# Side-chain substitutions in a nanobody against an archaeal AtuA-like protein

The target is an AtuA-like ferredoxin-fold domain-containing protein from Archaea.

Target sequence: MREWPQPTTVGELAHARSGDKGDRVNIGVIATDEAAFERLGEQLTAARVAAHFEGLIDGDVTRYRLENIHAFNFVGTQALDGGGQVSLRYDTQGKTYAALLLACELPATTDH

Starting nanobody sequence: EVQLVESGGRLVRTGGSLRLSCAASGFTFNPYFMGWFRQAPGKEREVVAAIIWKNNSTWHADFVKGRFTISRDNAKNTVYLQMNSLKPEDTAVYYCAAIGRPSGRRRQYYWGQGTQVTVSS

Structure prediction before any mutation:
């Protein structure tokens, strides 16, 4: 039975890294343990990630599941339109997506 | 044009508190995100805290969790960083950043000039 009696954030369940190339972003999410992996598998769907990044990722979000390392990789398209005023020596746009994903809230499930 | 102006950085003692402000101007629409980064000498710039403008979701790095709080003033396109229990390792230049789409279709990062925070022992 999959019950999660308390809400949480992705950051409580995982570490994340992200990077970008062109207008694509990759966000790797590595669960802290098997229970976290199961919860993320059920709750951190591509649809939830797409909703979380509305306005920041305009294209599709695809989730890849990496069972052997208890991880997920999310690929979003139409995410970044290039540099802008940011120094070319700093890859802070990629770091931002991971930080923002860790703030994504996952609801409690409560059965009676 | 789009400008981000940080203020509030100064010298404070260990254990002290400080509030940084970042005022955004020149956006013709709300930004998608605003946040705080910092860079200590010889180190890479790192994200400290962020807020997603649409729904006020906030995130804080583990190294500041419980001590720093990001917040915003919707009416002013302004974000704040309340910094409590300051430590010498918090010494850095603090930068405000935003993602917006001021013209055309491209999303872009915008950066402020930075404000120096120095925490003495």
């Amino acid at each position: 039975m999959r019950e999660w009696p308390q809400p949480t954030t992705v950051g409580e369940l995982a570490h994340a890294r992200s990077g970008d190339k062109g207008d694509r972003v990759n966000i790797g999410v590595i669960a802290t343990d098997e229970a976290a992996f199961e919860r993320l598998g059920e709750q951190l769907t591509a649809a939830r990630v797409a909703a979380h990044f509305e306005g920041l990722i305009d294209g599709d979000v695809t989730r890849y599941r990496l069972e052997n390392i208890h991880a997920f990789n999310f690929v979003g398209t139409q995410a970044l339109d290039g540099g802008g005023q940011v120094s070319l020596r700093y890859d802070t746009q990629g770091k931002t997506y991971a930080a923002l994903l860790l703030a994504c809230e996952l609801p409690a499930t409560t059965d009676h | 044009e789009v400008q981000l102006v940080e203020s509030g950085g100064r010298l404070v003692r260990t254990g002290g508190s400080l509030r940084l402000s970042c005022a955004a101007s020149g956006f013709t629409f709300n930004p998608y995100f605003m946040g705080w980064f910092r860079q200590a000498p010889g180190k890479e710039r790192e994200v400290v805290a962020a807020i997603i403008w649409k729904n006020n979701s906030t995130w804080h790095a583990d190294f500041v969790k419980g001590r720093f709080t990001i917040s915003r003033d919707n009416a002013k396109n302004t974000v704040y960083l309340q910094m409590n229990s300051l430590k010498p390792e918090d010494t850095a230049v603090y930068y405000c950043a935003a993602i917006g789409r001021p013209s055309g279709r491209r999303r872009q990062y915008y950066w402020g000039q930075g404000t120096q925070v120095t925490v003495s022992s």

Every structure and outcome here comes from computational prediction, and none from measurement.

## Glycine in place of Phe33, serine in place of Gln108, proline in place of Tyr109

The binder's Phe33, in CDR1, rests against target Thr96 and Leu100. In CDR3, Tyr109 meets target Gln93 and Thr96, while Gln108 has no lasting partner. Does predicted binding drop with these substitutions?

No, it holds steady, and the parent sequence is kept. The new residues only graze the target, but the binder shifts and its Ile99 reaches target Thr96 and Leu100, which may compensate for the missing rings.

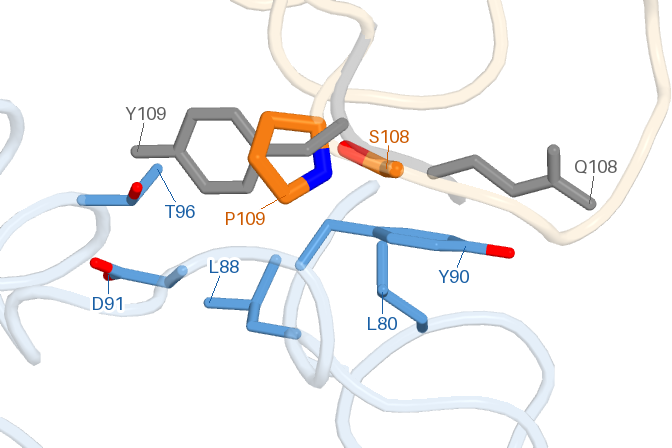
Proline in place of Tyr109 and serine in place of Gln108 near target Leu80 and Thr96, with the old binder overlaid on the new pose (old side chains gray, new orange, target blue). The close-ups each come from a single predicted structure, whose polar contacts are dashed; only those that persist from model to model count as bonds in the text.

## Methionine in place of Phe33, glutamine in place of Ile52, phenylalanine in place of Arg107

Binder Phe33 and CDR2's Ile52 share target Leu100, and CDR3's Arg107 forms salt bridges with target Asp58 and Asp81. Is this design expected to bind better or worse than the parent sequence?

Worse, and it cannot be placed reliably on the target. Phenylalanine cannot keep the salt bridges and glutamine makes a hydrophobic contact polar, so either could contribute.

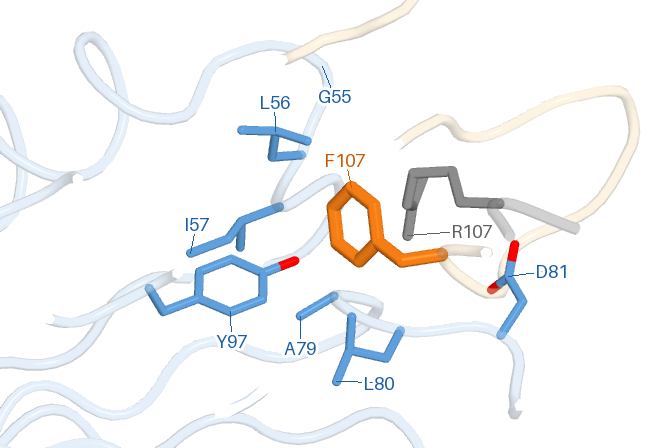
Phenylalanine in place of Arg107, overlaid on the earlier pose beside target Leu56, Ala79 and Asp81.

## Tyrosine in place of Lys54, tryptophan in place of Arg105, tyrosine in place of Arg106

Lys54 in CDR2 hydrogen-bonds to the backbone of target Ala51. In CDR3, Arg106 lies against target Asp81, which Arg105 just brushes. Are these substitutions favourable or unfavourable for predicted binding?

Unfavourable, and no dependable binding geometry emerges. Removing so much positive charge may weaken attraction to the target's acidic residues.

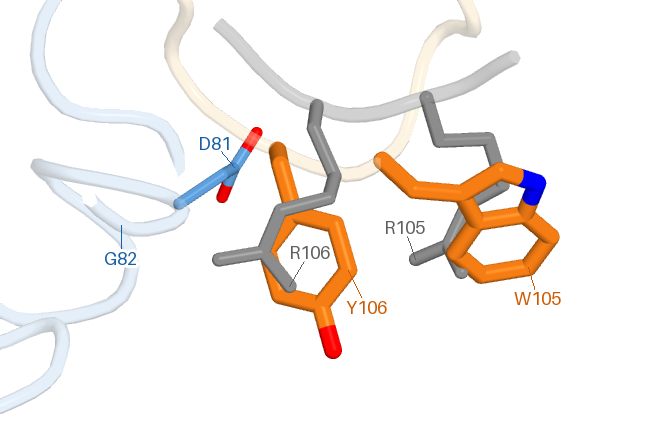
Tyrosine in place of Arg106 and tryptophan in place of Arg105, overlaid on the earlier pose near target Asp81 and Gly82.

## Phenylalanine in place of Tyr32, tyrosine in place of Arg106, tryptophan in place of Tyr109

CDR1's Tyr32 touches target Gly55 and Leu56. Binder Arg106 meets target Asp81, and binder Tyr109 meets target Gln93 and Thr96. Does this design leave predicted binding unchanged?

No, it goes up, and this becomes the parent sequence. Phe32 keeps target Leu56 and the other new rings inherit their predecessors' partners, while framework Arg45 loses a backbone hydrogen bond to target Lys95. These contacts do not explain the gain.

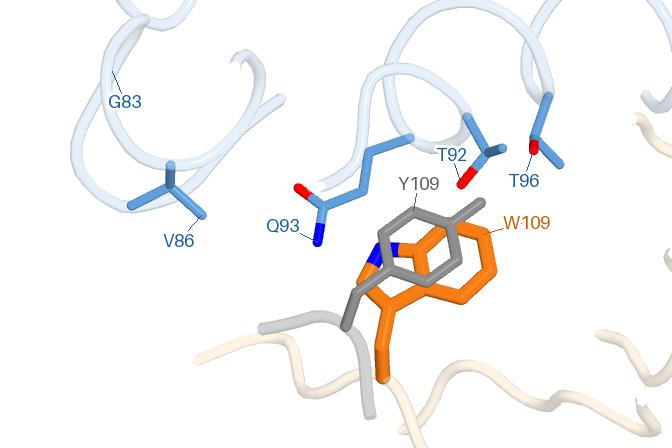
Tryptophan in place of Tyr109, with target Thr92, Gln93 and Thr96.

## Glycine in place of Phe33, valine in place of Arg107, leucine in place of Trp109

Binder Phe33 and Trp109 both lean on target Thr96. Binder Arg107 pairs with target Asp58 and Asp81 and hydrogen-bonds to nearby loop backbone. Is it true that this design and the parent sequence should bind about equally?

False: the design is predicted to bind better and becomes the parent sequence. Val107 sits against target Leu56, Leu109 against target Thr92, and Gly33 makes no consistent contact. The binder shifts, its Lys65 forming a salt bridge with target Glu12, and its Lys54 and Arg101 bonding to the backbone of target His52 and Leu56, respectively. Together, the smaller side chains probably permit this new seating.

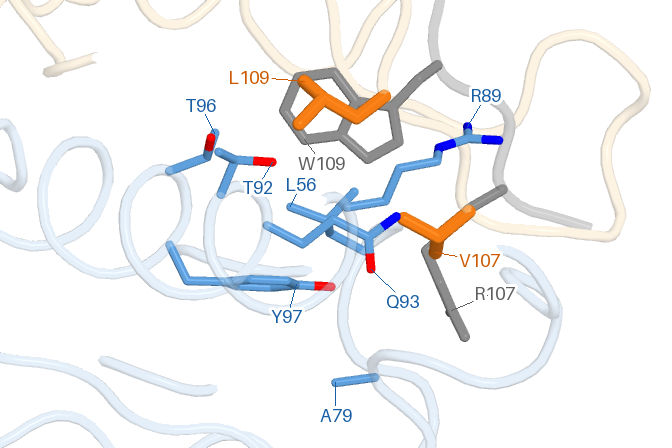
Valine in place of Arg107 and leucine in place of Trp109, with target Leu56, Ala79 and Thr92.

## Leucine in place of Phe32, glutamine in place of Ile52, tyrosine in place of Ile99

Binder Phe32 now nestles among target His52, Phe53, Leu56 and Leu100. Binder Ile52 touches target His52, Leu100 and Ala103, and CDR3's Ile99 touches target Leu56 and Thr96. Do the substitutions leave predicted affinity intact?

No, it drops sharply, leaving no trustworthy model of the complex. Each alters hydrophobic packing around the same patch, a plausible cause, though their effects cannot be separated.

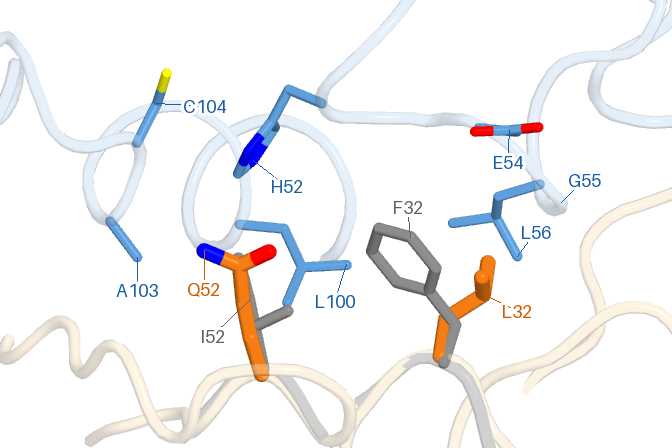
Leucine in place of Phe32 and glutamine in place of Ile52, overlaid on the earlier pose near target His52, Leu56 and Leu100.

## Leucine in place of Phe32, leucine in place of Tyr106, phenylalanine in place of Leu109

Binder Phe32 occupies that patch, while CDR3's Tyr106 and Leu109 rest on target Asp81 and Thr92, respectively. Does modelled binding drop?

Yes, steeply, and the binder's placement becomes uncertain. Leucine at position 32 recurs from the previous design, suggesting that the patch needs a ring, but neither design isolates it.

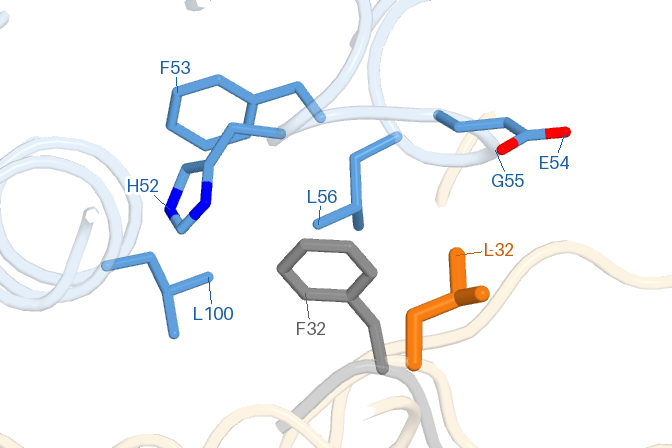
Leucine in place of Phe32, with target His52, Phe53, Leu56 and Leu100.

## Arginine in place of Thr58, isoleucine in place of Trp59, glutamine in place of Arg101

In CDR2, Thr58 skims target Ala103, and Trp59 covers target Ala99, Leu102 and Ala103. CDR3's Arg101 bonds to target Leu56's backbone and forms a salt bridge with target Asp58. Is predicted binding better or worse?

Far worse, with no convincing docked arrangement. Losing the broad ring, the salt bridge or both is a likely reason.

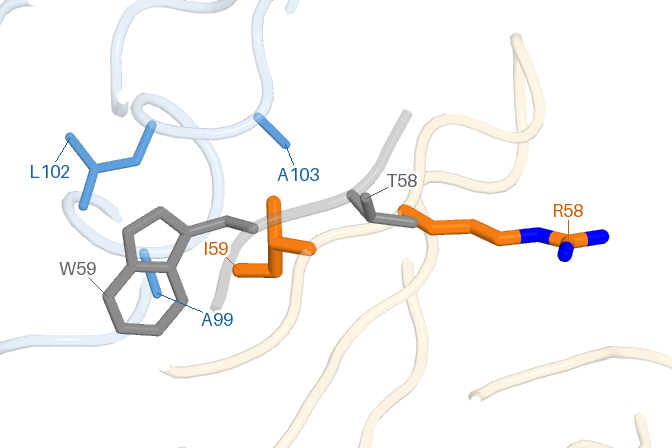
Isoleucine in place of Trp59 and arginine in place of Thr58, with target Ala99, Leu102 and Ala103.

## Valine in place of Phe32, histidine in place of Lys54, aspartate in place of Leu109

Binder Phe32 fills the hydrophobic patch, Lys54 bonds to the backbone of target Ala51 and His52, and binder Leu109 meets target Thr92. Is this combination favourable or unfavourable for computed binding?

Strongly unfavourable, and its contacts cannot be assigned reliably. Valine may underfill the patch, histidine lacks lysine's reach, and aspartate would be costly to bury.

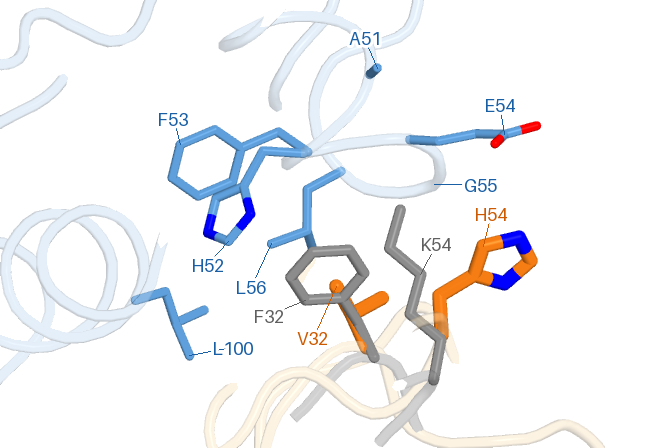
Valine in place of Phe32 and histidine in place of Lys54, with target Ala51, His52 and Leu56.

## Phenylalanine in place of Ile51

Ile51 lies in CDR2 but has no regular contact with the target. Does phenylalanine here leave predicted binding unchanged?

Yes, essentially, and the parent sequence stays. The ring also fails to engage the target, so its extra bulk probably matters little to the interface.

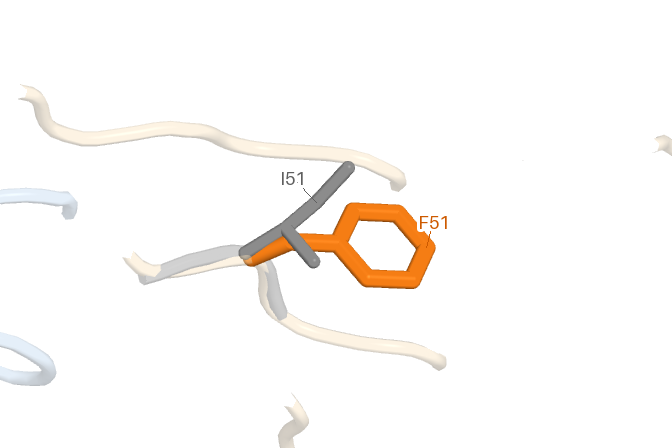
Phenylalanine in place of Ile51, with no target residue near enough to show.

## Leucine in place of Trp59

Binder Trp59 lies across Ala99, Leu102 and Ala103 on a target helix. Is it true that the leucine design and the parent sequence should bind about equally?

False: the design is predicted to bind worse. Leucine reaches the same residues, but presumably covers less of their nonpolar surface than tryptophan's wide, flat ring does.

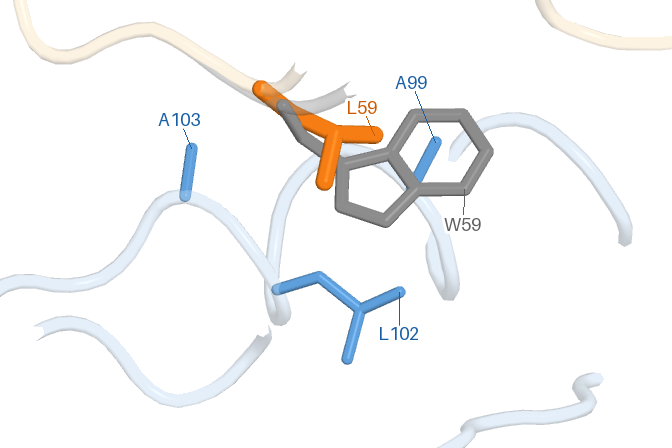
Leucine in place of Trp59, with target Ala99, Leu102 and Ala103.

## Tyrosine in place of Val107

Binder Val107 rests on Leu56 in a target loop. Does tyrosine leave predicted affinity intact?

No, it falls a long way, although tyrosine retains target Leu56 and adds target Leu80. The contacts alone do not explain this. Perhaps a large, rigid ring interferes with the binder's seating against these loops.

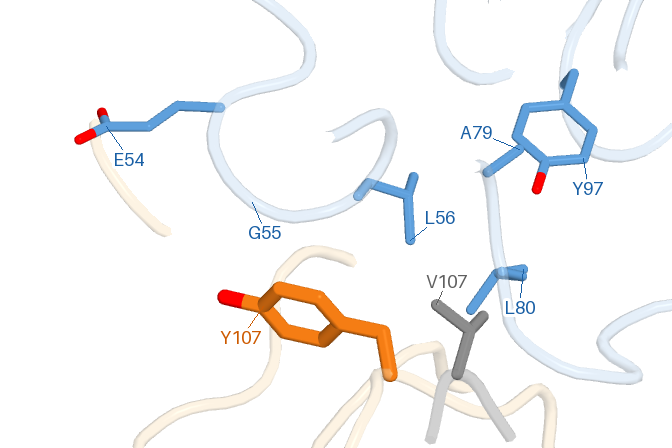
Tyrosine in place of Val107, with target Leu56, Ala79 and Leu80.

## Leucine in place of Thr58

Binder Thr58 makes only glancing contact with target Ala103. Does predicted binding drop with leucine?

No, it holds steady, and the substitution is not carried forward. Leucine's contact is just as slight, so its added hydrophobic surface probably goes unused.

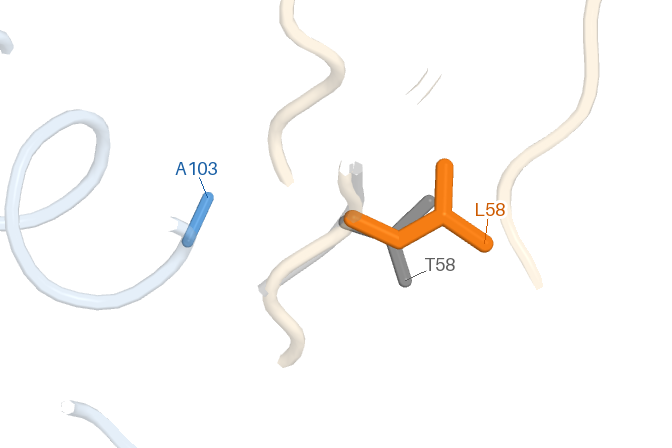
Leucine in place of Thr58, beside target Ala103.

## Serine in place of Ile99

Binder Ile99 spans target Leu56 and Thr96. Does serine leave expected binding better or worse than in the parent sequence?

Much worse, and the binder has no well-defined position on the target. A small polar side chain probably leaves a gap where isoleucine supplies nonpolar bulk between the target's loop and helix.

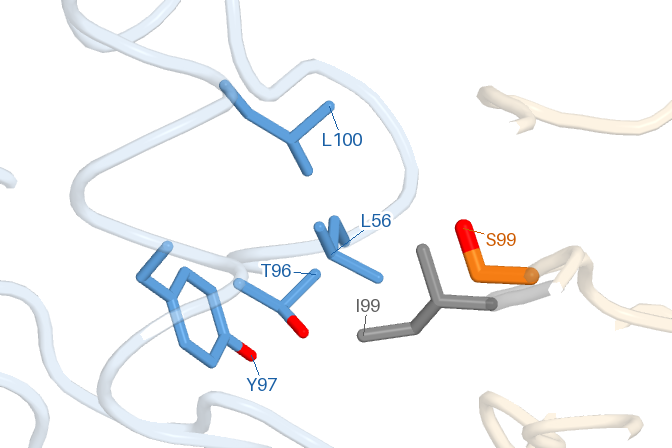
Serine in place of Ile99, with target Leu56, Thr96, Tyr97 and Leu100.

## Tyrosine in place of Phe32

Binder Phe32 contacts target His52, Phe53, Leu56 and Leu100. Is restoring the original tyrosine favourable or unfavourable for predicted binding?

Neither; it looks neutral, and phenylalanine stays. Tyrosine keeps most of the packing and hydrogen-bonds to the backbone of target His52, while binder Lys54 loses its bond there. The ring seems to be what matters, with the hydroxyl merely trading interactions.

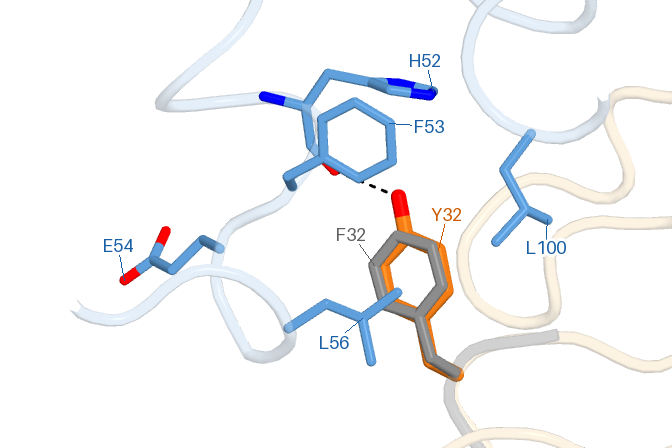
Tyrosine in place of Phe32, with target His52, Phe53, Leu56 and Leu100.

## Tryptophan in place of Thr58, aspartate in place of Gln108, arginine in place of Leu109

In the binder, Gln108 has no stable partner, Thr58 grazes target Ala103, and Leu109 meets target Thr92. Do these substitutions leave modelled binding unchanged?

No, it goes down, despite a new salt bridge from Arg109 to target Asp20. The other new residues touch the target only lightly. The bridge may not repay the loss of leucine's packing, though any of the substitutions could be responsible.

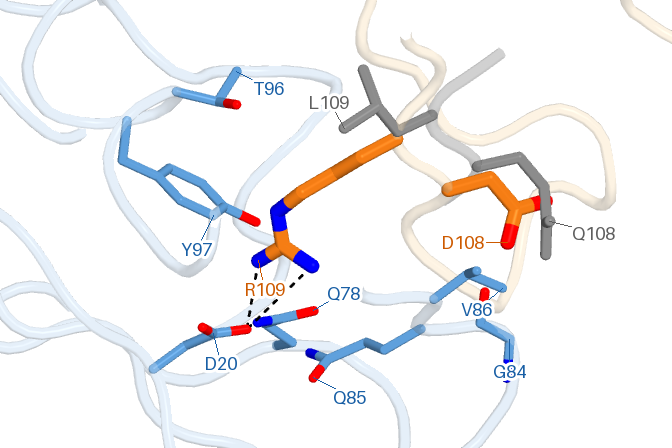
Arginine in place of Leu109 and aspartate in place of Gln108, with target Asp20, Gly84 and Gln85.

## Alanine in place of Ser57, arginine in place of Tyr106, glycine in place of Gln108

CDR2's Ser57 touches target Ala103 and hydrogen-bonds to target Glu105. Binder Tyr106 lies on target Asp81, while binder Gln108 remains unengaged. Is it true that predicted binding stays about equal?

False: it weakens. Alanine still touches target Glu105 but loses the hydrogen bond, Arg106 meets target Asp81 without a salt bridge, and Gly108 finds no partner. Binder Arg101 also loses its bond to target Leu56, so missing hydrogen bonds may account for the decline.

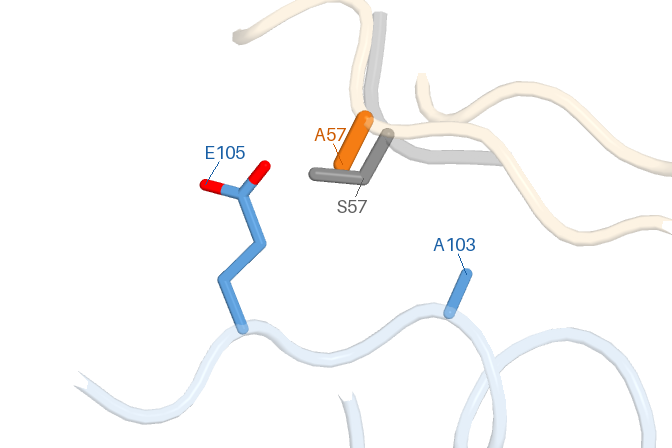
Alanine in place of Ser57, with target Ala103 and Glu105.

## Glutamine in place of Phe32

The ring of binder Phe32 sits among target His52, Phe53, Leu56 and Leu100. Does glutamine leave computed affinity intact?

No, it drops greatly. Glutamine lies against only target Gly55 and Leu56, and binder Lys54 loses its bond to target His52. A flexible polar chain apparently cannot replace an aromatic ring in this patch.

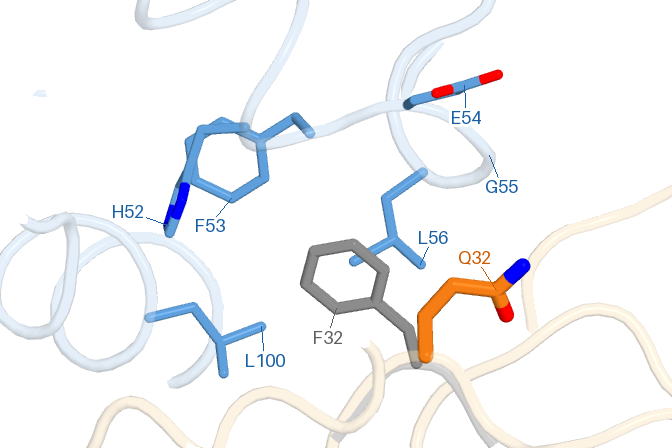
Glutamine in place of Phe32, with target His52, Gly55, Leu56 and Leu100.

## Valine in place of Ile52

Binder Ile52 touches target His52, Leu100 and Ala103. Does predicted binding drop with valine, which is one carbon smaller?

No, it climbs, and valine is carried forward. It keeps only target His52 as a partner, so the contacts offer no clear explanation. A smaller side chain may let its neighbours settle more comfortably.

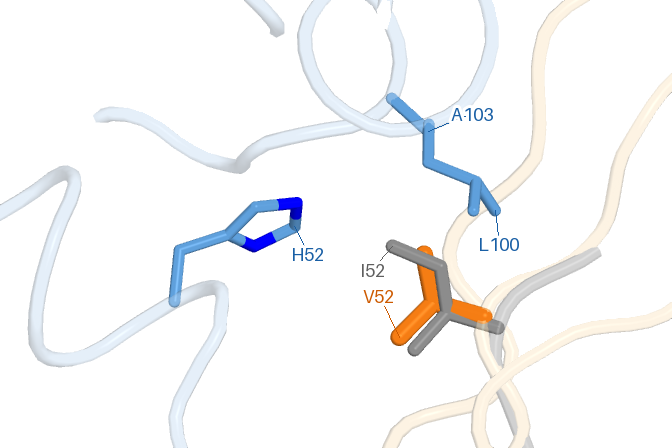
Valine in place of Ile52, with target His52, Leu100 and Ala103.

## Which design comes out best?

The design with Val52 does, with far better predicted binding than the start and a confidently modelled interface. It also carries forward Phe32, Gly33, Tyr106, Val107 and Leu109.

Final sequence: EVQLVESGGRLVRTGGSLRLSCAASGFTFNPFGMGWFRQAPGKEREVVAAIVWKNNSTWHADFVKGRFTISRDNAKNTVYLQMNSLKPEDTAVYYCAAIGRPSGRYVQLYWGQGTQVTVSS

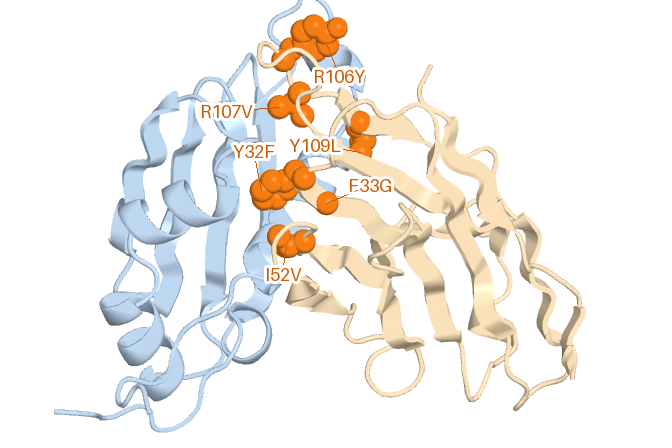
The final complex, with the target pale blue, the binder pale orange and side chains that differ from the start as orange spheres.

## What does this target want from a binder?

The predictions favour closely fitted hydrophobic side chains around target Leu56 and the helical surface from Thr96 to Ala103. Single substitutions give the clearest support for an aromatic ring at binder position 32, tryptophan at 59, isoleucine at 99, and compact valines at 52 and 107. Binder Gly33, Tyr106 and Leu109 are supported only in combination with other changes.

Around this core, the final model has binder Lys54 and Arg101 hydrogen-bonding to target backbone, and binder Ser57 to target Glu105. The framework contributes too: Glu44 pairs with target Lys95, Val47 meets target Ala99, and Trp111 rests on target Thr92.

The predictions argue against losing the ring at binder position 32, shrinking 59, making 99 small and polar, or placing a bulky aromatic at 107. They show little to gain from phenylalanine at 51 or leucine at 58, and generally favour a good fit over additional contacts.